# Varying a minibinder against Leptospira dephospho-CoA kinase

The target is dephospho-CoA kinase from Leptospira: MAWKEDRKYLLGITGSIGSGKSTVTRLFAELGAFRINSDEIAKRFTDPDSPIKEELKSIFGKEIFDKEGAPIKTKIAELAFANPDLLKAMNQLIHPLVRKEFKRQYEDAPQDKIIAWEVPLLFETDAHTLCDGKLCVTTDQKSAWERVEKRGGMSREDFERRTAAQMDLEKKKALSDFVITNDNSIEELKKQIKSVYETILATAKGSV

The starting design is a 76-residue minibinder: MTLLEKMQDKVLEAAAKYGADLKKFLKELGKLIEEAEKEAKGNEELIEKIKHYFYEVALEVIQVQLATKPFSKNYD

A model of the two together, with the target as the first chain:
Amino acid sequence: MAWKEDRKYLLGITGSIGSGKSTVTRLFAELGAFRINSDEIAKRFTDPDSPIKEELKSIFGKEIFDKEGAPIKTKIAELAFANPDLLKAMNQLIHPLVRKEFKRQYEDAPQDKIIAWEVPLLFETDAHTLCDGKLCVTTDQKSAWERVEKRGGMSREDFERRTAAQMDLEKKKALSDFVITNDNSIEELKKQIKSVYETILATAKGSV
Amino acid sequence: MTLLEKMQDKVLEAAAKYGADLKKFLKELGKLIEEAEKEAKGNEELIEKIKHYFYEVALEVIQVQLATKPFSKNYD
């Protein structure tokens, strides 16, 4: 069964670090789009309240848990680095769960709604091949740094390194069907989002 | 450019190049660890800083694989 048989429009949303992808995705939802965030789905399985702690323990042992019982993510990464069989076991455990949850959320979306899909590395992986449309959120470096700085947890130097390593923004824009600029007011951003939303609705309905 | 900065650049380049293939990324990470150990010449504090950054990047690559690979049109 193709999980896209019900013909819902899947809009893949990407952008560089600090571009405000989550703000754009939320604003699409305020217009009526259905929001799905694959990074949040995947993260749940290694979060402190993970539903699969026993399965993770069976794969990696007790040492991946801290004294509060939360998985230690860097220890999991270290063990997966050292032993390809453990990496394989974790992928076999988690990939079906992520797929099942995405399909559940996709199916819960109203039939006529656009799905705003926030997914990491949209173009760097083959996730873009699932999308009916692809949207790039752009912002200038100053605005990007201001957002990252306010969130905390990253030095200016690390922000610059990670920005330099990302896929070139001009390449992302060229691969995208839509480009939204997040350099101005929220009101201007909403106008851009509404325009994209209405364009997608017209295309999806096949209106003449 | 410090050795730490050099190694940080290299692991991020590896993640960008091999982010869709975790096995290839982890193989490259092993090579970078060997390079860092050789060039640091026994500076344990520096080696520990480099390895810590490497495993944080590896975690990010693993998370991306978990988030994206199940949705490939050709993935089963």

The binder has three helices and a closing loop. Its first helix lies against the target's Arg161 and Arg162, and its second against Phe81 and Leu87. The third reaches from target Lys73 and Ala77 to Pro120 and Leu121, while the loop meets the surface around His95, Arg99 and Phe102. All structures and outcomes here are computed predictions, with nothing measured.

## Tryptophan in place of Glu60

Would tryptophan in place of the binder's Glu60 tighten or loosen the grip on the target? Loosen it, the prediction says.

On the third helix, Glu60 forms a salt bridge with target Arg162. Tryptophan is uncharged and finds no lasting contact, so the lost charge pair probably explains the decline. The starting design stays.

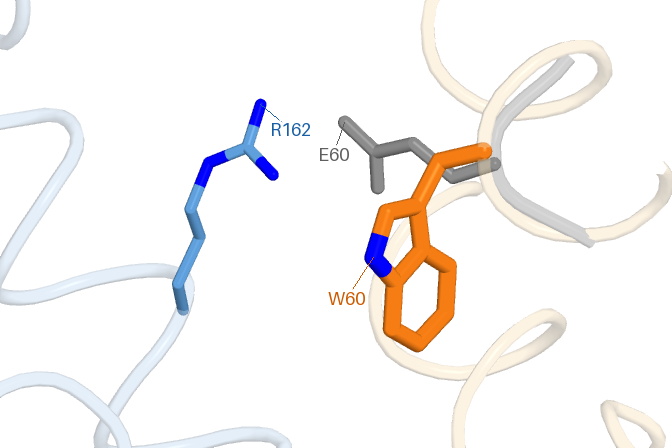
Tryptophan (orange) in place of binder Glu60 (gray), with the target's Arg162 in blue. The close-ups each come from a single predicted structure, whose polar contacts are dashed; only those that persist from model to model count as bonds in the text.

## Phenylalanine in place of Leu26

At your best estimate, does phenylalanine in place of Leu26 strengthen, weaken or preserve binding? It strengthens it greatly, by the computed estimate.

Leucine at this second-helix position touches only target Phe81. Phenylalanine reaches Ala80 and Leu87 as well, suggesting that its broad ring covers this nonpolar patch more fully. This variant becomes the best design so far.

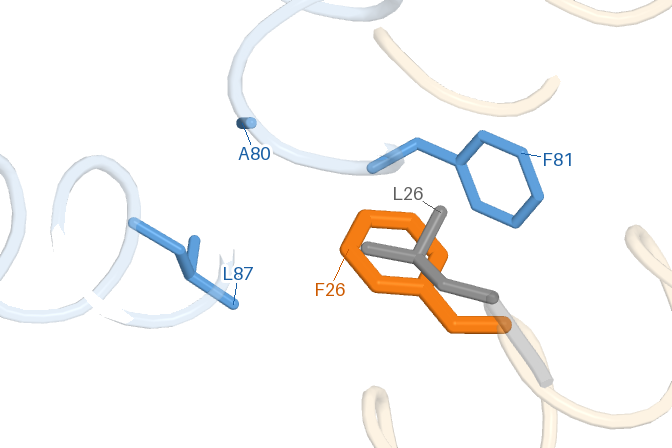
Phenylalanine in place of Leu26, with target Ala80, Phe81 and Leu87.

## Glutamate in place of Phe71

Is glutamate in place of Phe71 likely to improve, impair or maintain binding? It is predicted to impair it severely.

From the closing loop, Phe71 rests against target Val98, Arg99, Phe102, Trp117 and Leu130. A charge is probably costly in such largely hydrophobic surroundings, but the variant cannot be placed reliably on the target, so its contacts are unknown. Phe71 stays.

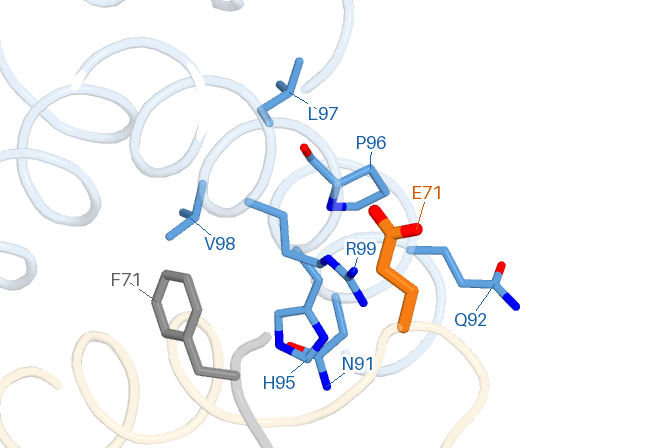
Glutamate in place of Phe71, overlaid on the earlier design's pose near target His95, Val98 and Arg99.

## Methionine in place of Phe71

Is methionine in place of Phe71 an improvement or a regression over the best design so far? A large regression in predicted binding.

Methionine keeps most of the ring's partners but misses target Leu130, and binder Ala16 loses target Ala165. Being hydrophobic seems insufficient here, as a flexible chain may fill the pocket less well than a flat ring. The substitution is dropped.

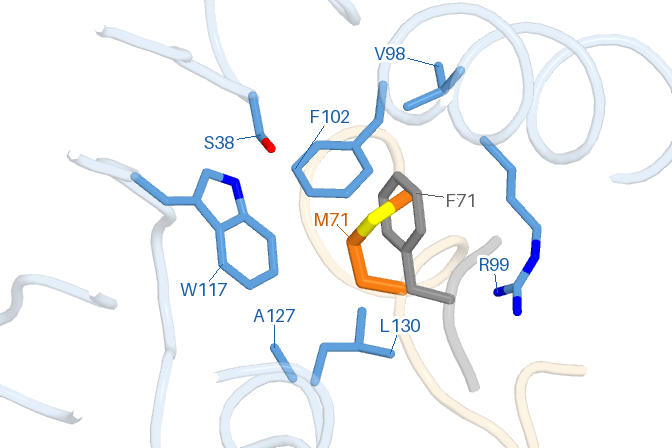
Methionine in place of Phe71, with target Val98, Arg99, Phe102, Trp117 and Leu130.

## Valine in place of Phe26, alanine in place of Glu56, serine in place of Ala67

Do these three substitutions together bring a gain in affinity? No, predicted affinity falls sharply.

Val26 keeps target Phe81 but gives up Ala80 and Leu87. On the third helix, Ala56 loses glutamate's faint touch on target Thr74, while Ser67 leaves Pro120 and forms hydrogen bonds with Ser38 and Asp39. This variant alone cannot apportion the blame, and none of its substitutions is kept.

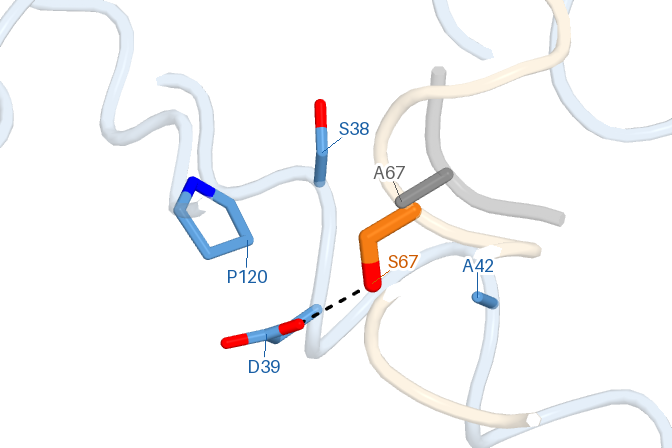
Serine in place of Ala67, with target Ser38, Asp39, Ala42 and Pro120.

## Tyrosine in place of Leu29

Would tyrosine in place of Leu29 tighten or loosen the grip? Loosen it considerably, as modelled.

Leu29, on the second helix, leans on target Phe81, whereas tyrosine has no consistent partner. Nearby packing rearranges, with binder Phe26 trading target Ala80 and Leu87 for Pro84. The larger, more polar side chain may disturb the whole cluster, and Leu29 stays.

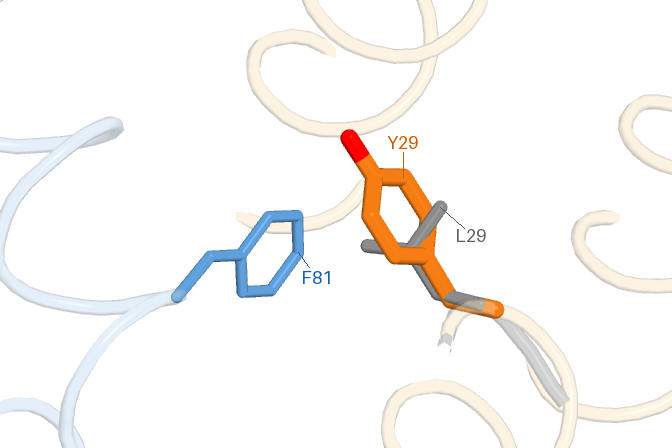
Tyrosine in place of Leu29, with target Phe81.

## Leucine in place of Phe71

Would you expect leucine in place of Phe71 to strengthen, weaken or preserve binding? It weakens it greatly, by this prediction.

The binder shifts on the target. Leucine sits against target His95, Pro96 and Arg99, without the ring's contacts to Val98, Phe102, Trp117 and Leu130. A shorter, branched side chain apparently cannot anchor the loop in that pocket, so Phe71 remains.

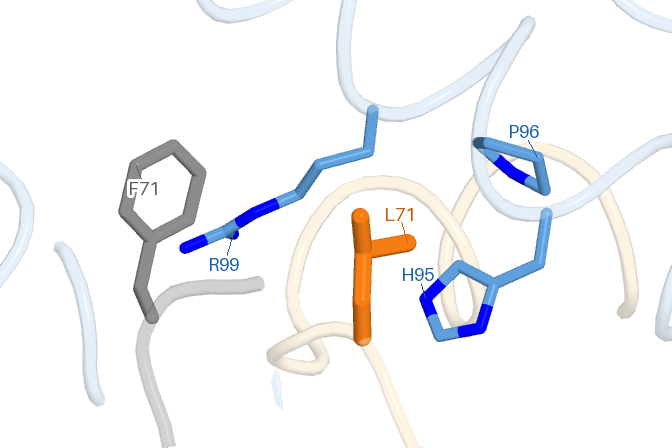
Leucine in place of Phe71, with the old binder overlaid on the new pose beside target His95, Pro96 and Arg99.

## Valine in place of Phe26

Does valine in place of Phe26, on its own, improve, impair or maintain binding? It is expected to impair it heavily.

Valine again reaches only target Phe81. Binder Leu22, Phe25 and Ala58 gain contact with that ring while Ile33 loses it. The likely cost is poorer coverage of target Ala80 and Leu87, which could also account for the earlier triple variant. Phe26 is retained.

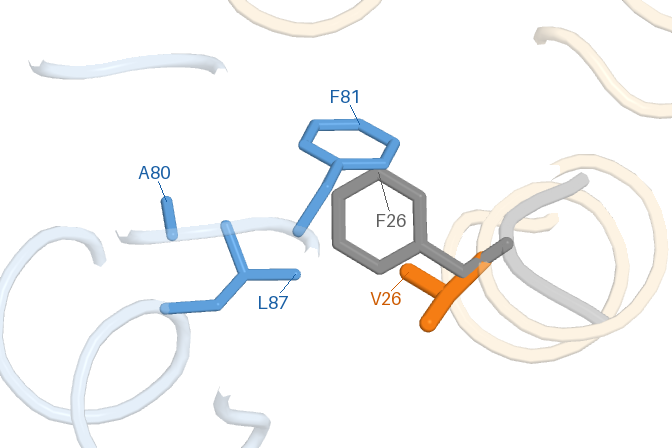
Valine in place of Phe26, with target Ala80, Phe81 and Leu87.

## Arginine in place of Glu5, valine in place of Leu12, leucine in place of Tyr55

Is this combination an improvement or a regression over the best design so far? A regression in modelled binding.

On the first helix, position 5 switches its salt bridge from target Arg161 to Asp158, and Val12 loses leucine's packing against Arg161 and Arg162. On the third, Leu55 keeps target Glu78 but exchanges Phe81 for Ala77. Binder Gln8 also loses its hydrogen bond to target Arg161. Any of these changes could contribute, and the variant is set aside.

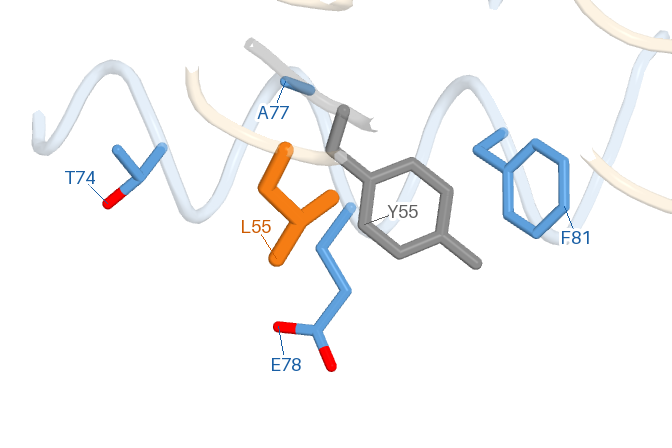
Leucine in place of Tyr55, with target Thr74, Ala77, Glu78 and Phe81.

## Methionine in place of Gly30

Is methionine in place of Gly30 a gain-of-affinity substitution? No, it greatly reduces predicted affinity.

Gly30, on the second helix, only grazes target Phe81. Methionine presses against that ring, but binder Phe26 loses target Ala80. The added bulk may crowd a patch that is already well filled, and glycine stays.

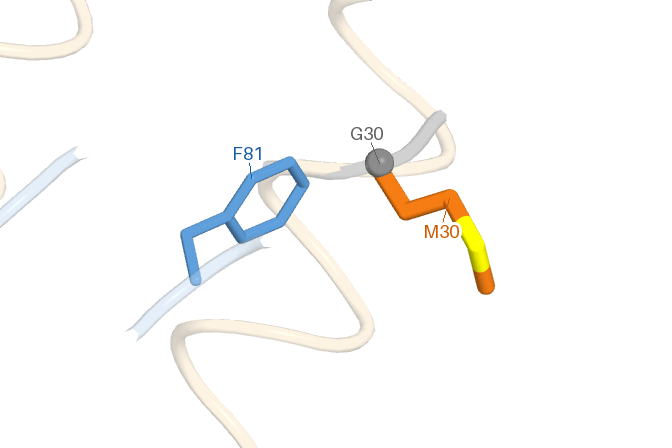
Methionine in place of Gly30, with target Phe81.

## Proline in place of Gly19, lysine in place of Val64, asparagine in place of Gln65

Would these three substitutions tighten or loosen the grip? Tighten it, according to the prediction.

In the loop after the first helix, Gly19 skims target Leu121, whereas proline settles against Glu124. On the third helix, Lys64 keeps valine's contacts with target Pro120 and Leu121, and Asn65, like glutamine, stays at the fringe. Binder Thr68 gains packing against target Val119 and Leu121 and a hydrogen bond to the backbone of Pro120. Proline may stiffen its loop, but no single substitution can be credited. All three are carried forward.

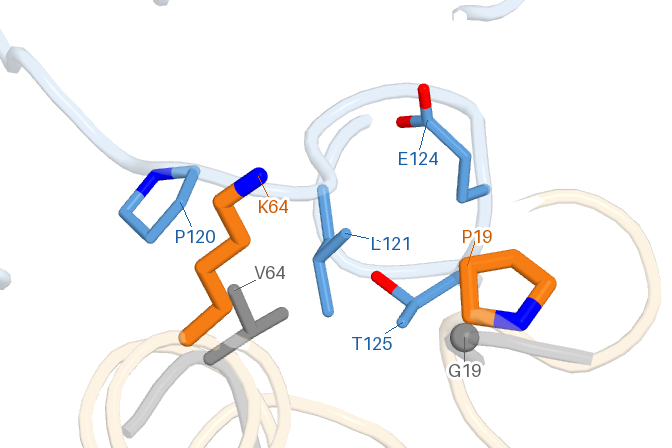
Lysine in place of Val64 and proline in place of Gly19, with target Pro120, Leu121, Glu124 and Thr125.

## Glutamine in place of Asp76

By your estimate, does glutamine in place of Asp76 strengthen, weaken or preserve binding? It roughly preserves it, as computed.

Aspartate at the binder's C-terminus only brushes target Asn91, and glutamine holds no stable contact. There seems to be little at stake here, and Asp76 stays.

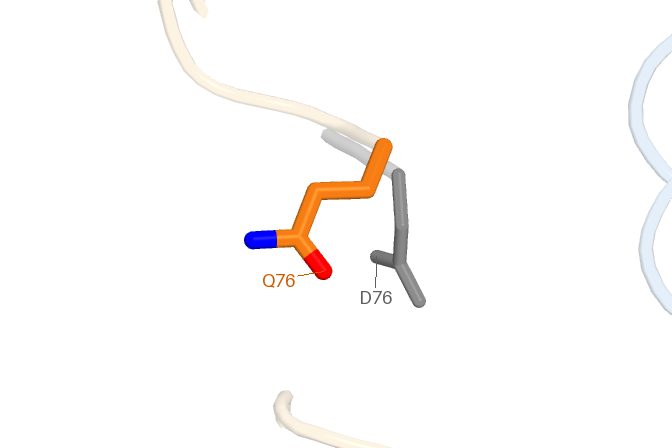
Glutamine in place of Asp76, with no target residue near enough to be drawn.

## Asparagine in place of Leu66

Is asparagine in place of Leu66 likely to improve, impair or maintain binding? It is predicted to maintain it.

Both side chains reach target Ile94 from the third helix, and asparagine adds packing and a hydrogen bond with His95. That polar contact may offset the loss of hydrophobic surface. With no clear gain, Leu66 remains.

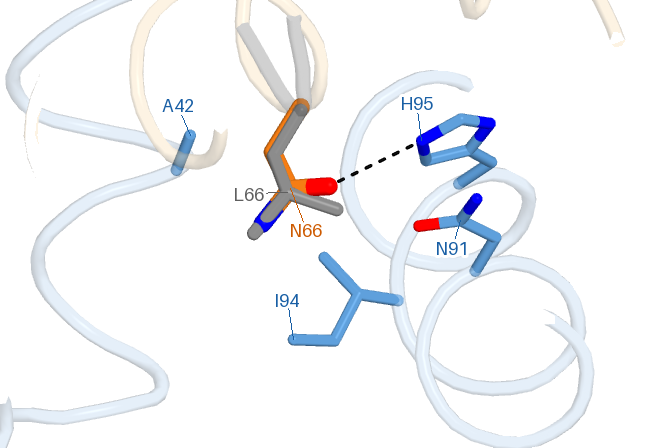
Asparagine in place of Leu66, with target Asn91, Ile94 and His95.

## Glutamate in place of Tyr53 and Ala67, arginine in place of Phe71

Is this variant an improvement or a regression over the best design so far? A steep regression in computed binding.

Glu53, on the third helix, loses tyrosine's hydrogen bond to target Asp158. Glu67 moves from target Ser38 and Pro120 to Asp39 and Ala42. Arg71 forms a salt bridge with target Asp126 but keeps only Leu130 of its pocket. Earlier variants make the loss of Phe71 a strong suspect, though it is not isolated here. Nothing is kept.

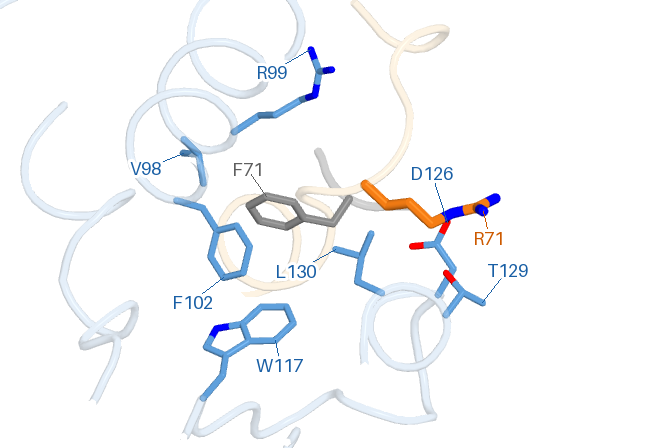
Arginine in place of Phe71, with target Phe102, Trp117, Asp126 and Leu130.

## Phenylalanine in place of Leu59

Does phenylalanine in place of Leu59 bring a gain in affinity? Yes, predicted affinity improves.

Leucine at this third-helix position meets only the target's Lys73. The ring adds Thr46, Ile76 and Ala77, apparently filling space that leucine leaves open. Binder His52 and Tyr55 also gain contact with target Thr74, and binder Gln63 with target Ala42. This becomes the best design so far.

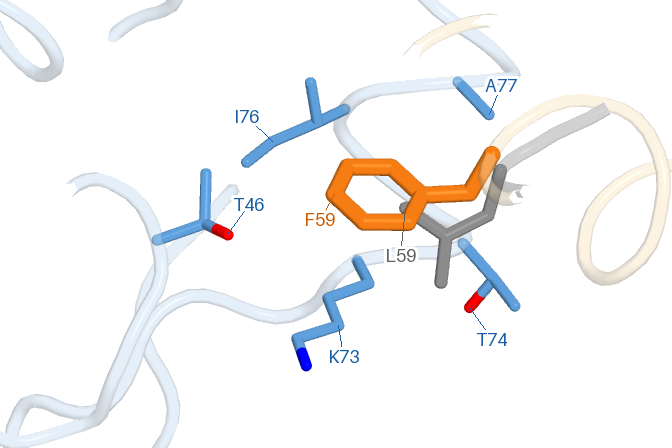
Phenylalanine in place of Leu59, with target Thr46, Lys73, Ile76 and Ala77.

## Tyrosine in place of His52

Would tyrosine in place of His52 tighten or loosen the grip? Likely neither, as modelled.

Either ring lies against target Thr74 from the third helix, so tyrosine seems to offer nothing new. Binder Tyr55 loses target Phe81 at no evident net cost, and His52 stays.

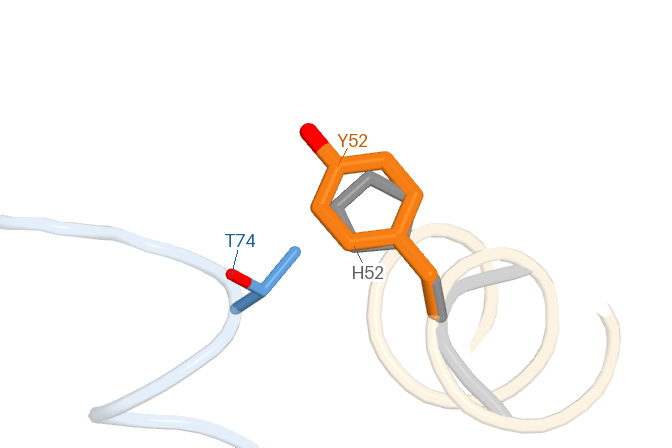
Tyrosine in place of His52, with target Thr74.

## Valine in place of Phe26, tyrosine in place of Ala58, lysine in place of Asn74

Would you estimate that this combination strengthens, weakens or preserves binding? It roughly preserves it, by this prediction.

Val26 again loses target Ala80 and Leu87. On the third helix, however, where Ala58 scarcely reaches target Ala77, tyrosine covers Ala77, Ala80 and Phe81, and binder Ile62 picks up target Leu87. In the loop, position 74 goes from a glancing contact with target Asp126 to a backbone hydrogen bond, and binder Asp76 gains a salt bridge to target Arg99. Tyr58 plausibly stands in for the missing ring, though no variant tests it alone. The best design so far is unchanged.

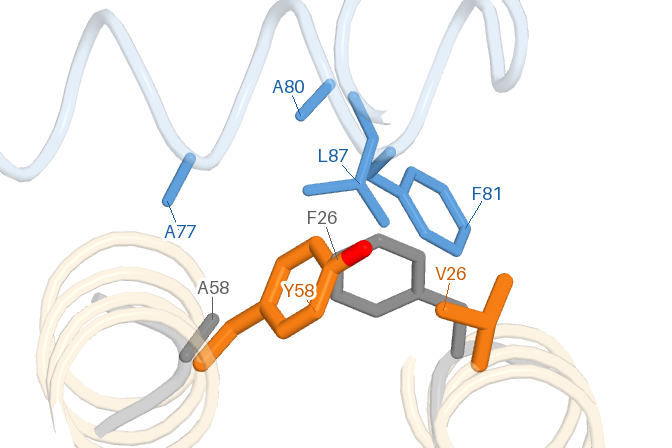
Valine in place of Phe26 and tyrosine in place of Ala58, with target Ala77, Ala80, Phe81 and Leu87.

## Methionine in place of Pro70

Does methionine in place of Pro70 improve, impair or maintain binding? It is expected to maintain it.

This loop position keeps its packing against target Val98 and Arg99 and its backbone hydrogen bond to Arg99, while exchanging His95 for Phe102. Binder Phe71 loses target Val98, Trp117 and Leu130, but binder Ile62 and Leu66 gain packing. The gains and losses may cancel, and Pro70 stays.

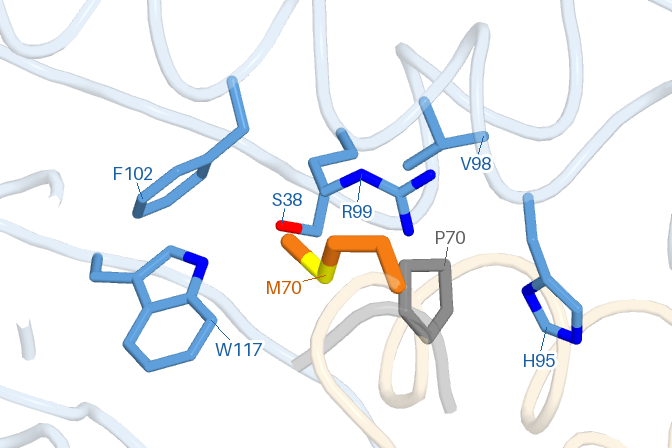
Methionine in place of Pro70, with target His95, Val98, Arg99 and Phe102.

## The resulting design and what the predictions favor

The best design overall is: MTLLEKMQDKVLEAAAKYPADLKKFFKELGKLIEEAEKEAKGNEELIEKIKHYFYEVAFEVIQKNLATKPFSKNYD

It carries Pro19, Phe26, Phe59, Lys64 and Asn65. Its interface is modelled with confidence, and its predicted binding is far better than that of the starting design.

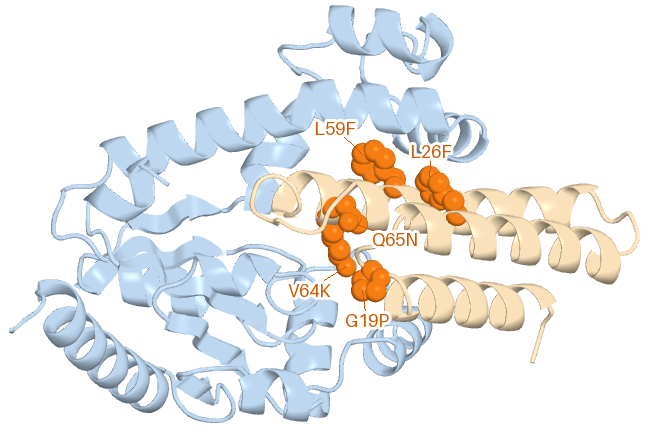
The whole complex, with the target in pale blue, the binder in pale orange and side chains that differ from the start as orange spheres.

The predictions favor aromatic rings on the target's nonpolar patches. Binder Phe26 covers target Ala80, Phe81 and Leu87, binder Phe59 fills the space by target Ile76 and Ala77, and binder Phe71 occupies the pocket around target Phe102 and Trp117. Every variant that replaces Phe71 fares far worse, even with another hydrophobic residue. Valine at position 26 is tolerated only in a combination that supplies a ring nearby.

Around these anchors, the predictions favor an acidic residue at binder position 60 facing target Arg162, and the binder's Pro19, Lys64 and Asn65 as a set. They argue against enlarging Leu29 or Gly30, where added bulk appears to unsettle the packing around target Phe81. Binder positions 52, 66, 70 and 76 each accept the one alternative tried, with little change in predicted binding.